User: How does this nanobody sit on its target, a cyclase from Nocardia?

Target sequence: MTTIVHIDDTVRDYDTWKPAFDGLEQYFAEAGARNCRVARFTHNPNRVLVELDFGTVAEAEAFRDGLRKLIDLPATQILLVSHEVSILELVDDRRLTVRASS

Starting nanobody: EVQLVESGGGVVQPGGSLRLSCAASGFTLGNLFLYWYRQAAGIERELIASIIPNGVGIYVDSVKGRFTISRDNSENTMYLQMNSLRAEDTGLYYCTAEDLSLGDTDAPPRRYWGQGTLVTVSS

A model of the two together, with the target as the first chain:
Amino acid sequence: MTTIVHIDDTVRDYDTWKPAFDGLEQYFAEAGARNCRVARFTHNPNRVLVELDFGTVAEAEAFRDGLRKLIDLPATQILLVSHEVSILELVDDRRLTVRASS
Amino acid sequence: EVQLVESGGGVVQPGGSLRLSCAASGFTLGNLFLYWYRQAAGIERELIASIIPNGVGIYVDSVKGRFTISRDNSENTMYLQMNSLRAEDTGLYYCTAEDLSLGDTDAPPRRYWGQGTLVTVSS
């Protein structure tokens, strides 16, 4: 089972935010995150989506609660405009391919 | 005993420079979130700069481009280089440090404060 912490943030300046975010990789790994994906909106480049994969809902919930502490830090408050977190269950993950002729 | 001690404050003319120091004893600064605050007379303390564990400096708009935060782990000391000082930069400058664990929700971040160092910018 894969549980996803989905983070939808608007940041004040992506070029400052991204290096700061990258500095947190070990904190995420130590909290149990197995994968991290970062995307930004093509027409609003200061809006970012971060998805972190966990093995259990309990791990994802603990991460979300610890993330609240990070979000409340004065340093983070300088960087953020808005912060939304959701916990999702991965229910389907399929690779789609175009079949060769048979 | 855990302490932070600020130093380097003084009197300087507008346009001048000062370098503040924040020395830690009883703990190491190396993996902490570090901040500078200032407090002008009659105003609440305001955050002005931060350095995060990987060395990235983060600044409020009023000091960006003029102030530089840095850390020297070999001296266990954080610095604030203040250039192009203005009268409105006058105040008591404090450093703080916070320790954060993302995996443990039961403990709040510990925050340590110094006593402050006075900066006066006057013509």

Expert: It lies across a largely helical surface. With each chain numbered sequentially, rather than by an antibody scheme, the binder's CDR2 covers target P19, A20 and G23. Residues from CDR1, CDR2 and the framework meet a nonpolar patch of target L73, P74, A75, I78 and L79, while CDR3 gathers around target K69. Every verdict on binding here, like every structure, is computed rather than measured.

User: Binder Y35, in CDR1, rests against target P74 and A75. What would you anticipate for binding from Y35L?

Expert: A predicted decline, so the parent sequence, meaning the best design so far, stays. The variant cannot be placed reliably on the target, which leaves its contacts unknown. Leucine may lack the reach and flat face that tyrosine offers the proline.

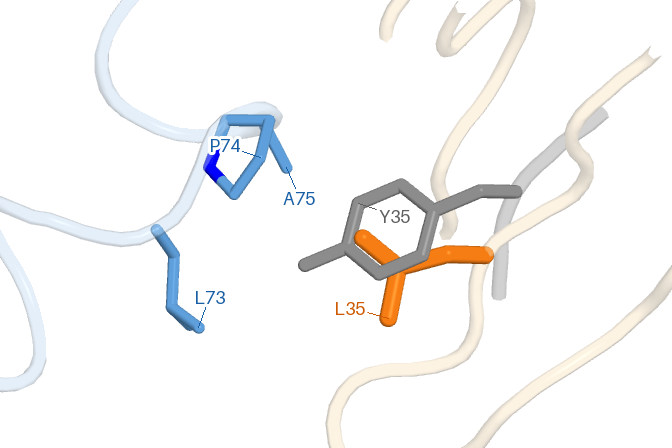
Y35L with target L73, P74 and A75, showing the old side chain in gray, the new one in orange and target residues in blue. Dashes in these pictures mark polar contacts in a single prediction; the discussion ignores those that don't recur across predictions.

User: Nearby, binder F33 touches target L70 and L73. Would F33P help or hurt the interaction?

Expert: It is predicted to hurt badly, and is dropped. No dependable binding arrangement emerges. Proline removes the aromatic ring and constrains the backbone, either of which could disturb this part of CDR1.

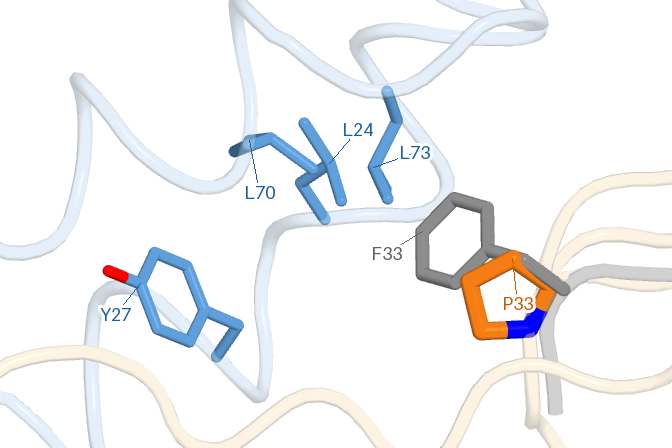
F33P with target L24, Y27, L70 and L73.

User: Binder I58, in CDR2, meets target I78 and L79. How does I58V compare with the parent sequence in affinity?

Expert: It matches closely in the predictions and is not adopted. Valine reaches both partners, although binder F33 loses touch with target L70. A slightly smaller branched side chain seems sufficient for this greasy spot.

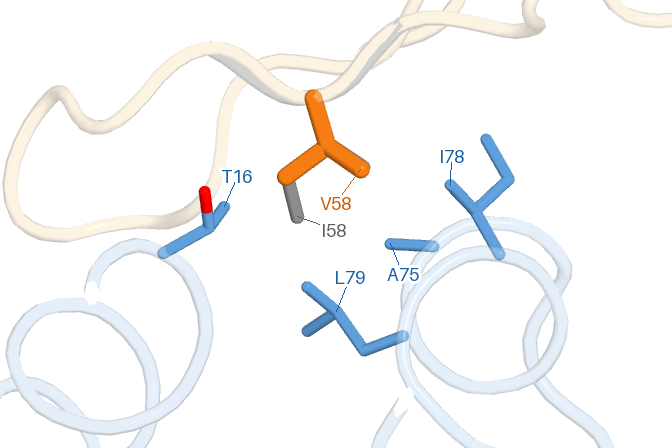
I58V with target T16, A75, I78 and L79.

User: In CDR3, binder L102 lies against target Y27, F28 and L70. With L102Y, does the binder hold on any differently?

Expert: Not really: modelled binding is about the same, and the parent sequence stays. Tyrosine finds no consistent partner, and binder F33 again loses target L70. The contacts do not explain why these losses are tolerated.

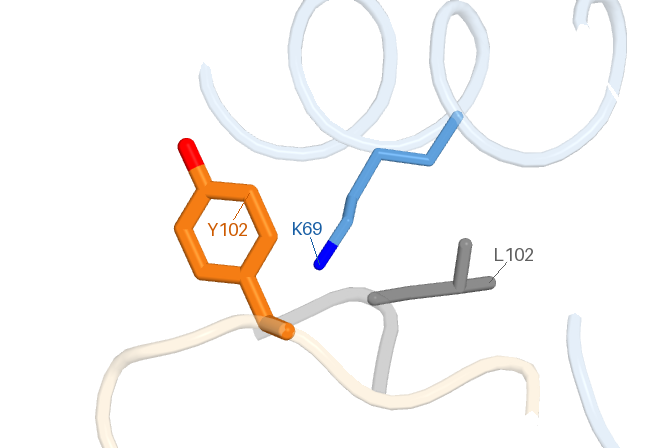
L102Y with target K69, the old binder laid onto the new pose.

User: Does L102I, replacing that same leucine beside target Y27, F28 and L70, weaken or strengthen the grip?

Expert: Neither, as the expected grip is essentially unchanged, so leucine remains. Isoleucine keeps target Y27 and F28 and trades L70 for F63 and G66, perhaps exchanging one nonpolar fit for a comparable one.

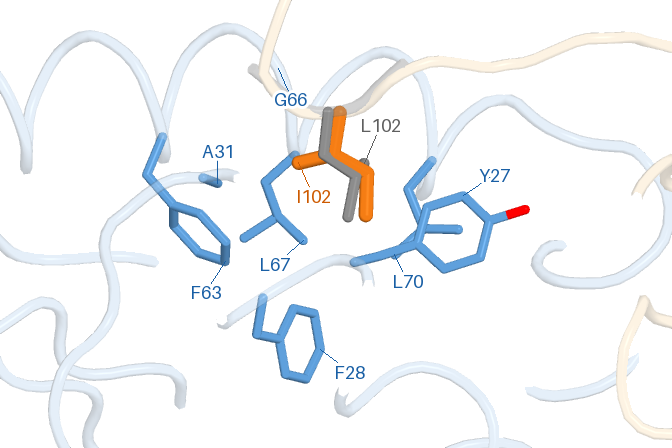
L102I with target Y27, F28, F63, G66 and L70 among the residues drawn.

User: Binder S101, also in CDR3, only grazes target K69. Would you expect S101D to destabilise the complex?

Expert: No, the complex is predicted to be stabilised, and S101D joins the parent sequence. D101 makes a backbone hydrogen bond to target K69. Aspartate may favor a loop shape that presents this backbone, and its negative charge could suit the nearby lysine, though no salt bridge appears between them.

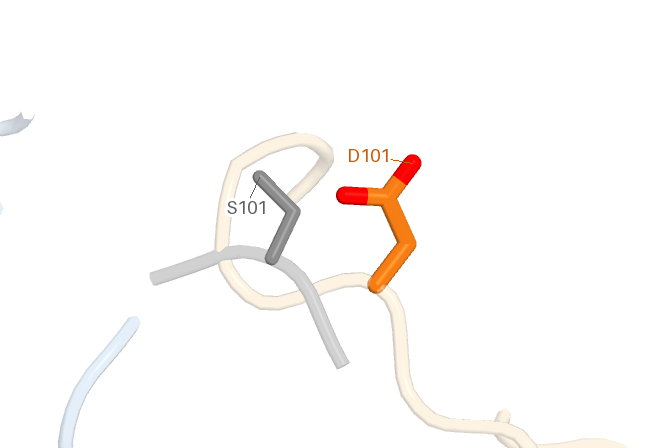
S101D, with no target residue close enough to be drawn.

User: Back at binder Y35, which covers target P74 and A75, what outcome would you anticipate from Y35V?

Expert: A decline in predicted binding, so tyrosine stays. Valine just brushes target A75. Elsewhere, binder T105 picks up target A62 and binder L102 loses target L70. Both leucine and valine fall short at position 35, suggesting that the longer aromatic side chain is needed to span the gap.

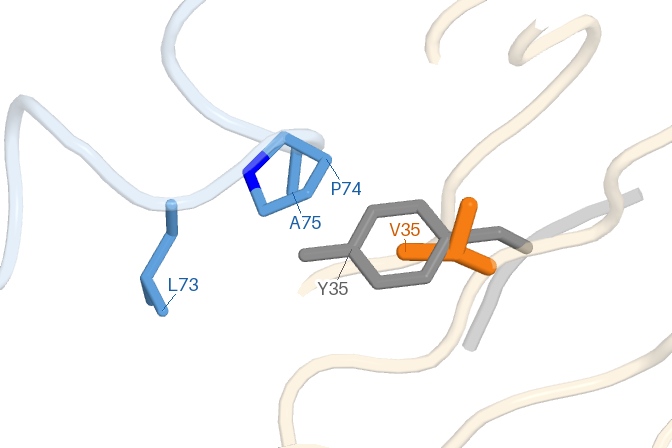
Y35V with target L73, P74 and A75.

User: Binder S50, in CDR2, sits against target A75. Would S50Y help or hurt?

Expert: Hurt, by a large predicted margin, and serine is retained. The variant has no trustworthy placement from which to read contacts. A plausible cause is crowding, with a bulky ring forced into a space that fits serine.

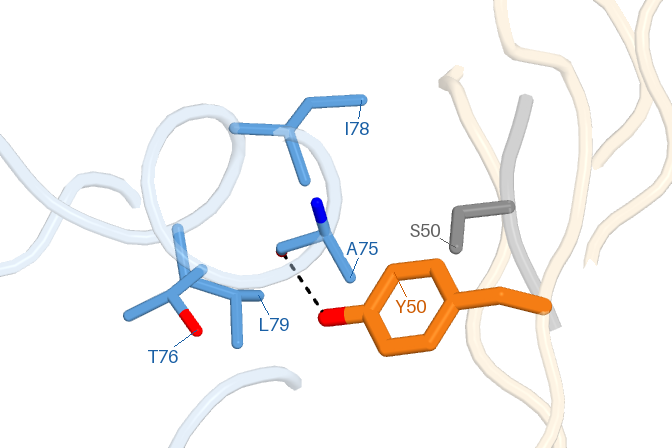
S50Y with target A75, T76, I78 and L79.

User: Binder N54, in CDR2, hydrogen bonds to the backbone of target P19 and lies against G23. How does N54H compare with the parent sequence?

Expert: Its computed affinity falls far short, so it is set aside. Histidine loses the hydrogen bond and only skims target G23 and Q26. Binder I52 gains target L24, while binder L102 loses target L70. Asparagine's compact amide probably fits against the helix backbone in a way the ring cannot copy.

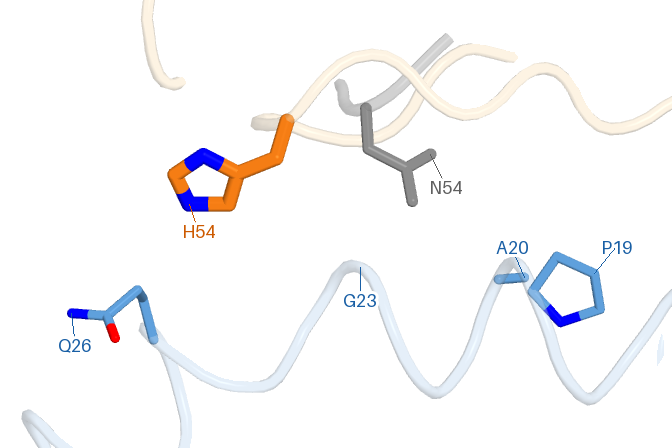
N54H with target P19, A20, G23 and Q26.

User: In the same loop, binder V56 contacts target P19 and A20. If we swap in V56T, does the hold change?

Expert: Yes, it is predicted to loosen, and valine stays. Threonine keeps target A20 but loses P19. The two side chains are similar in shape, so the likely cost is placing a hydroxyl where a methyl faced nonpolar surface.

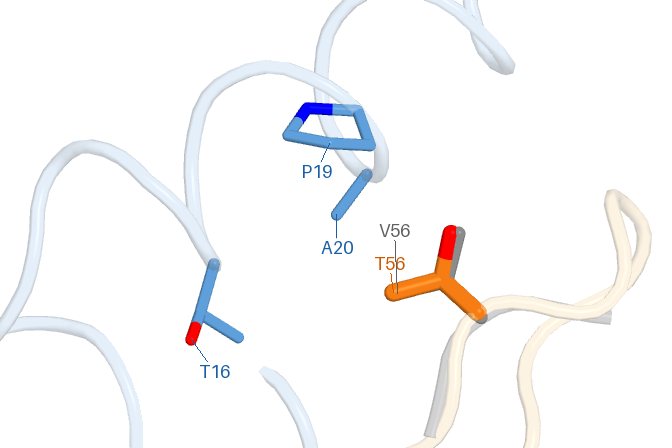
V56T with target T16, P19 and A20.

User: In the parent sequence for this round, binder L100 in CDR3 touches target K69 and L73. Does L100V weaken or strengthen the grip?

Expert: It strengthens the modelled grip, and the parent sequence now carries S101D+L100V. Valine keeps both partners, while binder E98 eases away from target L73. The contacts alone do not account for the gain, though a shorter, beta-branched residue might steady the loop.

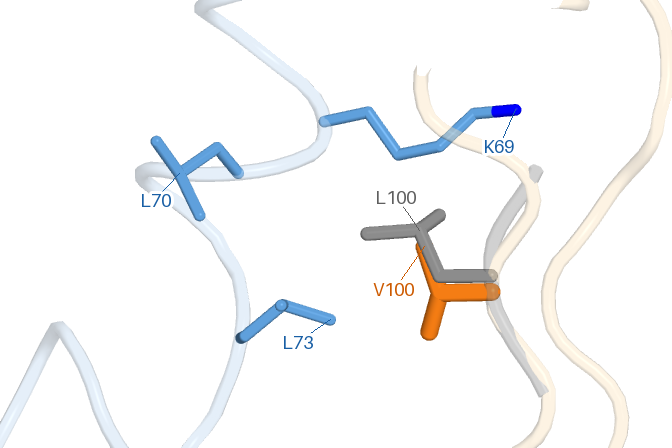
L100V with target K69, L70 and L73.

User: Binder F33 now rests on target L73 alone. Would you expect F33Y to destabilise the complex?

Expert: No, the predictions point to a more stable complex, and the parent sequence becomes S101D+L100V+F33Y. Tyrosine keeps target L73 and also reaches A75. Unlike proline, it preserves the aromatic ring, and its hydroxyl may extend the fit, although no new hydrogen bond to the target appears.

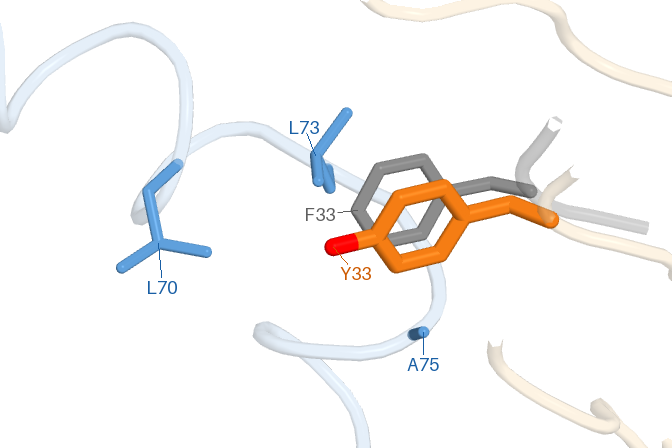
F33Y with target L70, L73 and A75.

User: Binder E98, in CDR3, is now in only faint contact with target L73 and P74. What would you anticipate from E98Y?

Expert: A drop in expected binding, so glutamate is kept. The new ring settles against target P74, and binder Y35 gains a hydrogen bond to the backbone of target A75, but binder Y33 loses A75. The added bulk may disturb its aromatic neighbors enough to outweigh those gains.

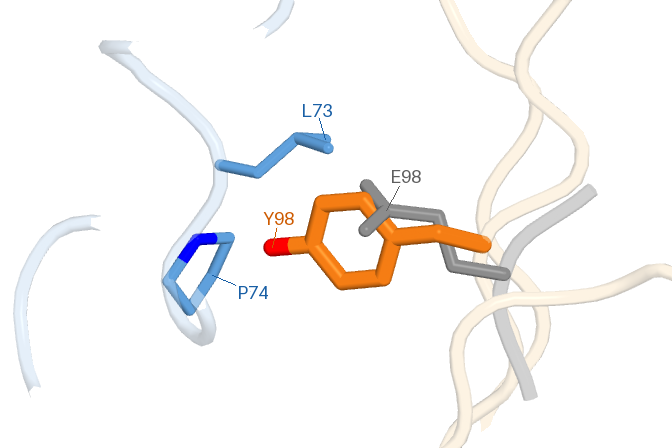
E98Y with target L73 and P74.

User: Binder G30, in CDR1, has no lasting contact with the target. Would G30R help or hurt?

Expert: Neither, really, according to the predictions, and the parent sequence is unchanged. Arginine finds no regular partner either, which probably explains the indifference. Binder Y33 loses target A75 here too, so that loss alone need not be costly.

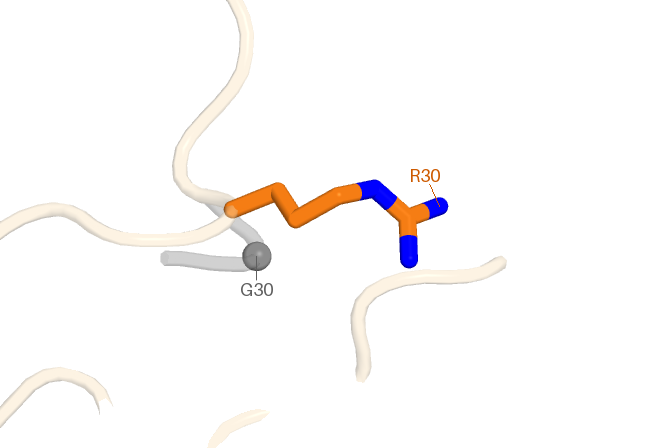
G30R, with no target residue near enough to be drawn.

User: Binder G103, in CDR3, lightly brushes target Y27. How does G103L compare in affinity?

Expert: It is predicted to match the parent sequence closely and is not carried forward. Leucine lies against target Y27, E30 and A31. The extra packing may be offset by losing glycine's backbone freedom.

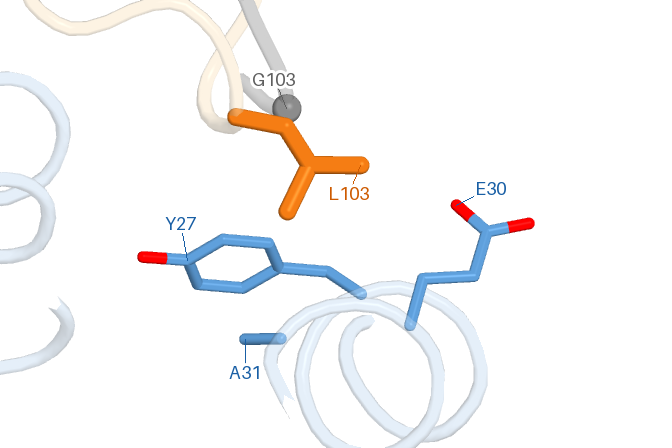
G103L with target Y27, E30 and A31.

User: Binder L102 currently meets target Y27, K69 and L70. With L102V, does the binder hold on any differently?

Expert: Yes, its computed hold is weaker, so leucine stays. Valine keeps target Y27 and L70 but loses K69, while binder T105 gains target D65 and binder Y33 loses target A75. Lost packing is an incomplete explanation, since tyrosine is tolerated here without steady contacts, albeit in an earlier parent sequence.

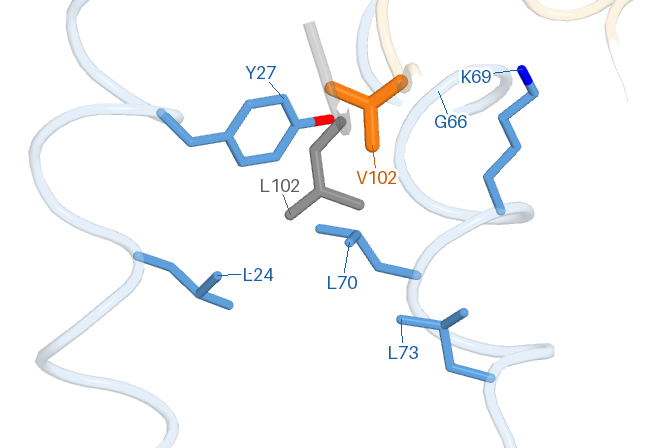
L102V with target L24, Y27, G66, K69, L70 and L73.

User: Which design ranks best overall?

Expert: The one carrying F33Y+L100V+S101D. It is predicted to bind far better than the start, and its interface is modelled with confidence.

Final sequence: EVQLVESGGGVVQPGGSLRLSCAASGFTLGNLYLYWYRQAAGIERELIASIIPNGVGIYVDSVKGRFTISRDNSENTMYLQMNSLRAEDTGLYYCTAEDVDLGDTDAPPRRYWGQGTLVTVSS

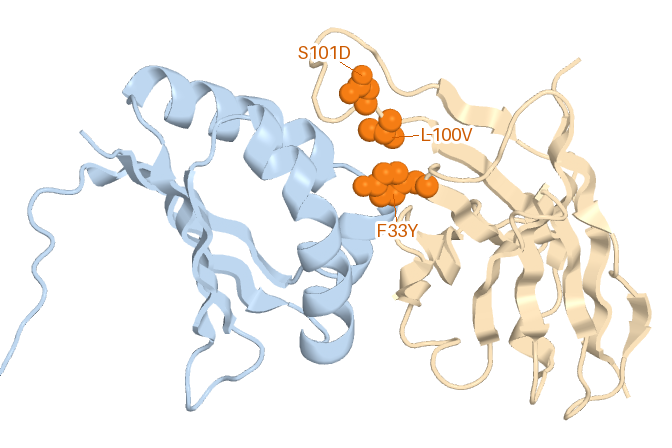
The whole final complex, with the target in pale blue, the binder in pale orange and the side chains changed by F33Y+L100V+S101D as orange spheres.

User: What does this target want from a binder?

Expert: The predictions favor tyrosines at binder positions 33 and 35, over target L73, P74 and A75. Beside them, nonpolar binder L47, I58 and V60 cover target I78, with valine also acceptable at 58. In CDR2 they favor a small residue at 50, asparagine at 54 to bond with the backbone of target P19, and nonpolar valine at 56.

In CDR3 they favor valine at 100 and aspartate at 101, with binder D101, D104 and A107 making backbone hydrogen bonds to target K69. Binder K64 also forms a salt bridge with target D13 in the final model, though no round tests its worth.

The edits to avoid most are proline at 33, a bulky ring at 50 and histidine at 54. Smaller aliphatic residues at 35, threonine at 56, tyrosine at 98 and valine at 102 also lower predicted binding. Position 102 otherwise tolerates isoleucine or tyrosine in the starting design, while the larger side chains tried at 30 and 103 bring no clear predicted benefit, even where they add contacts.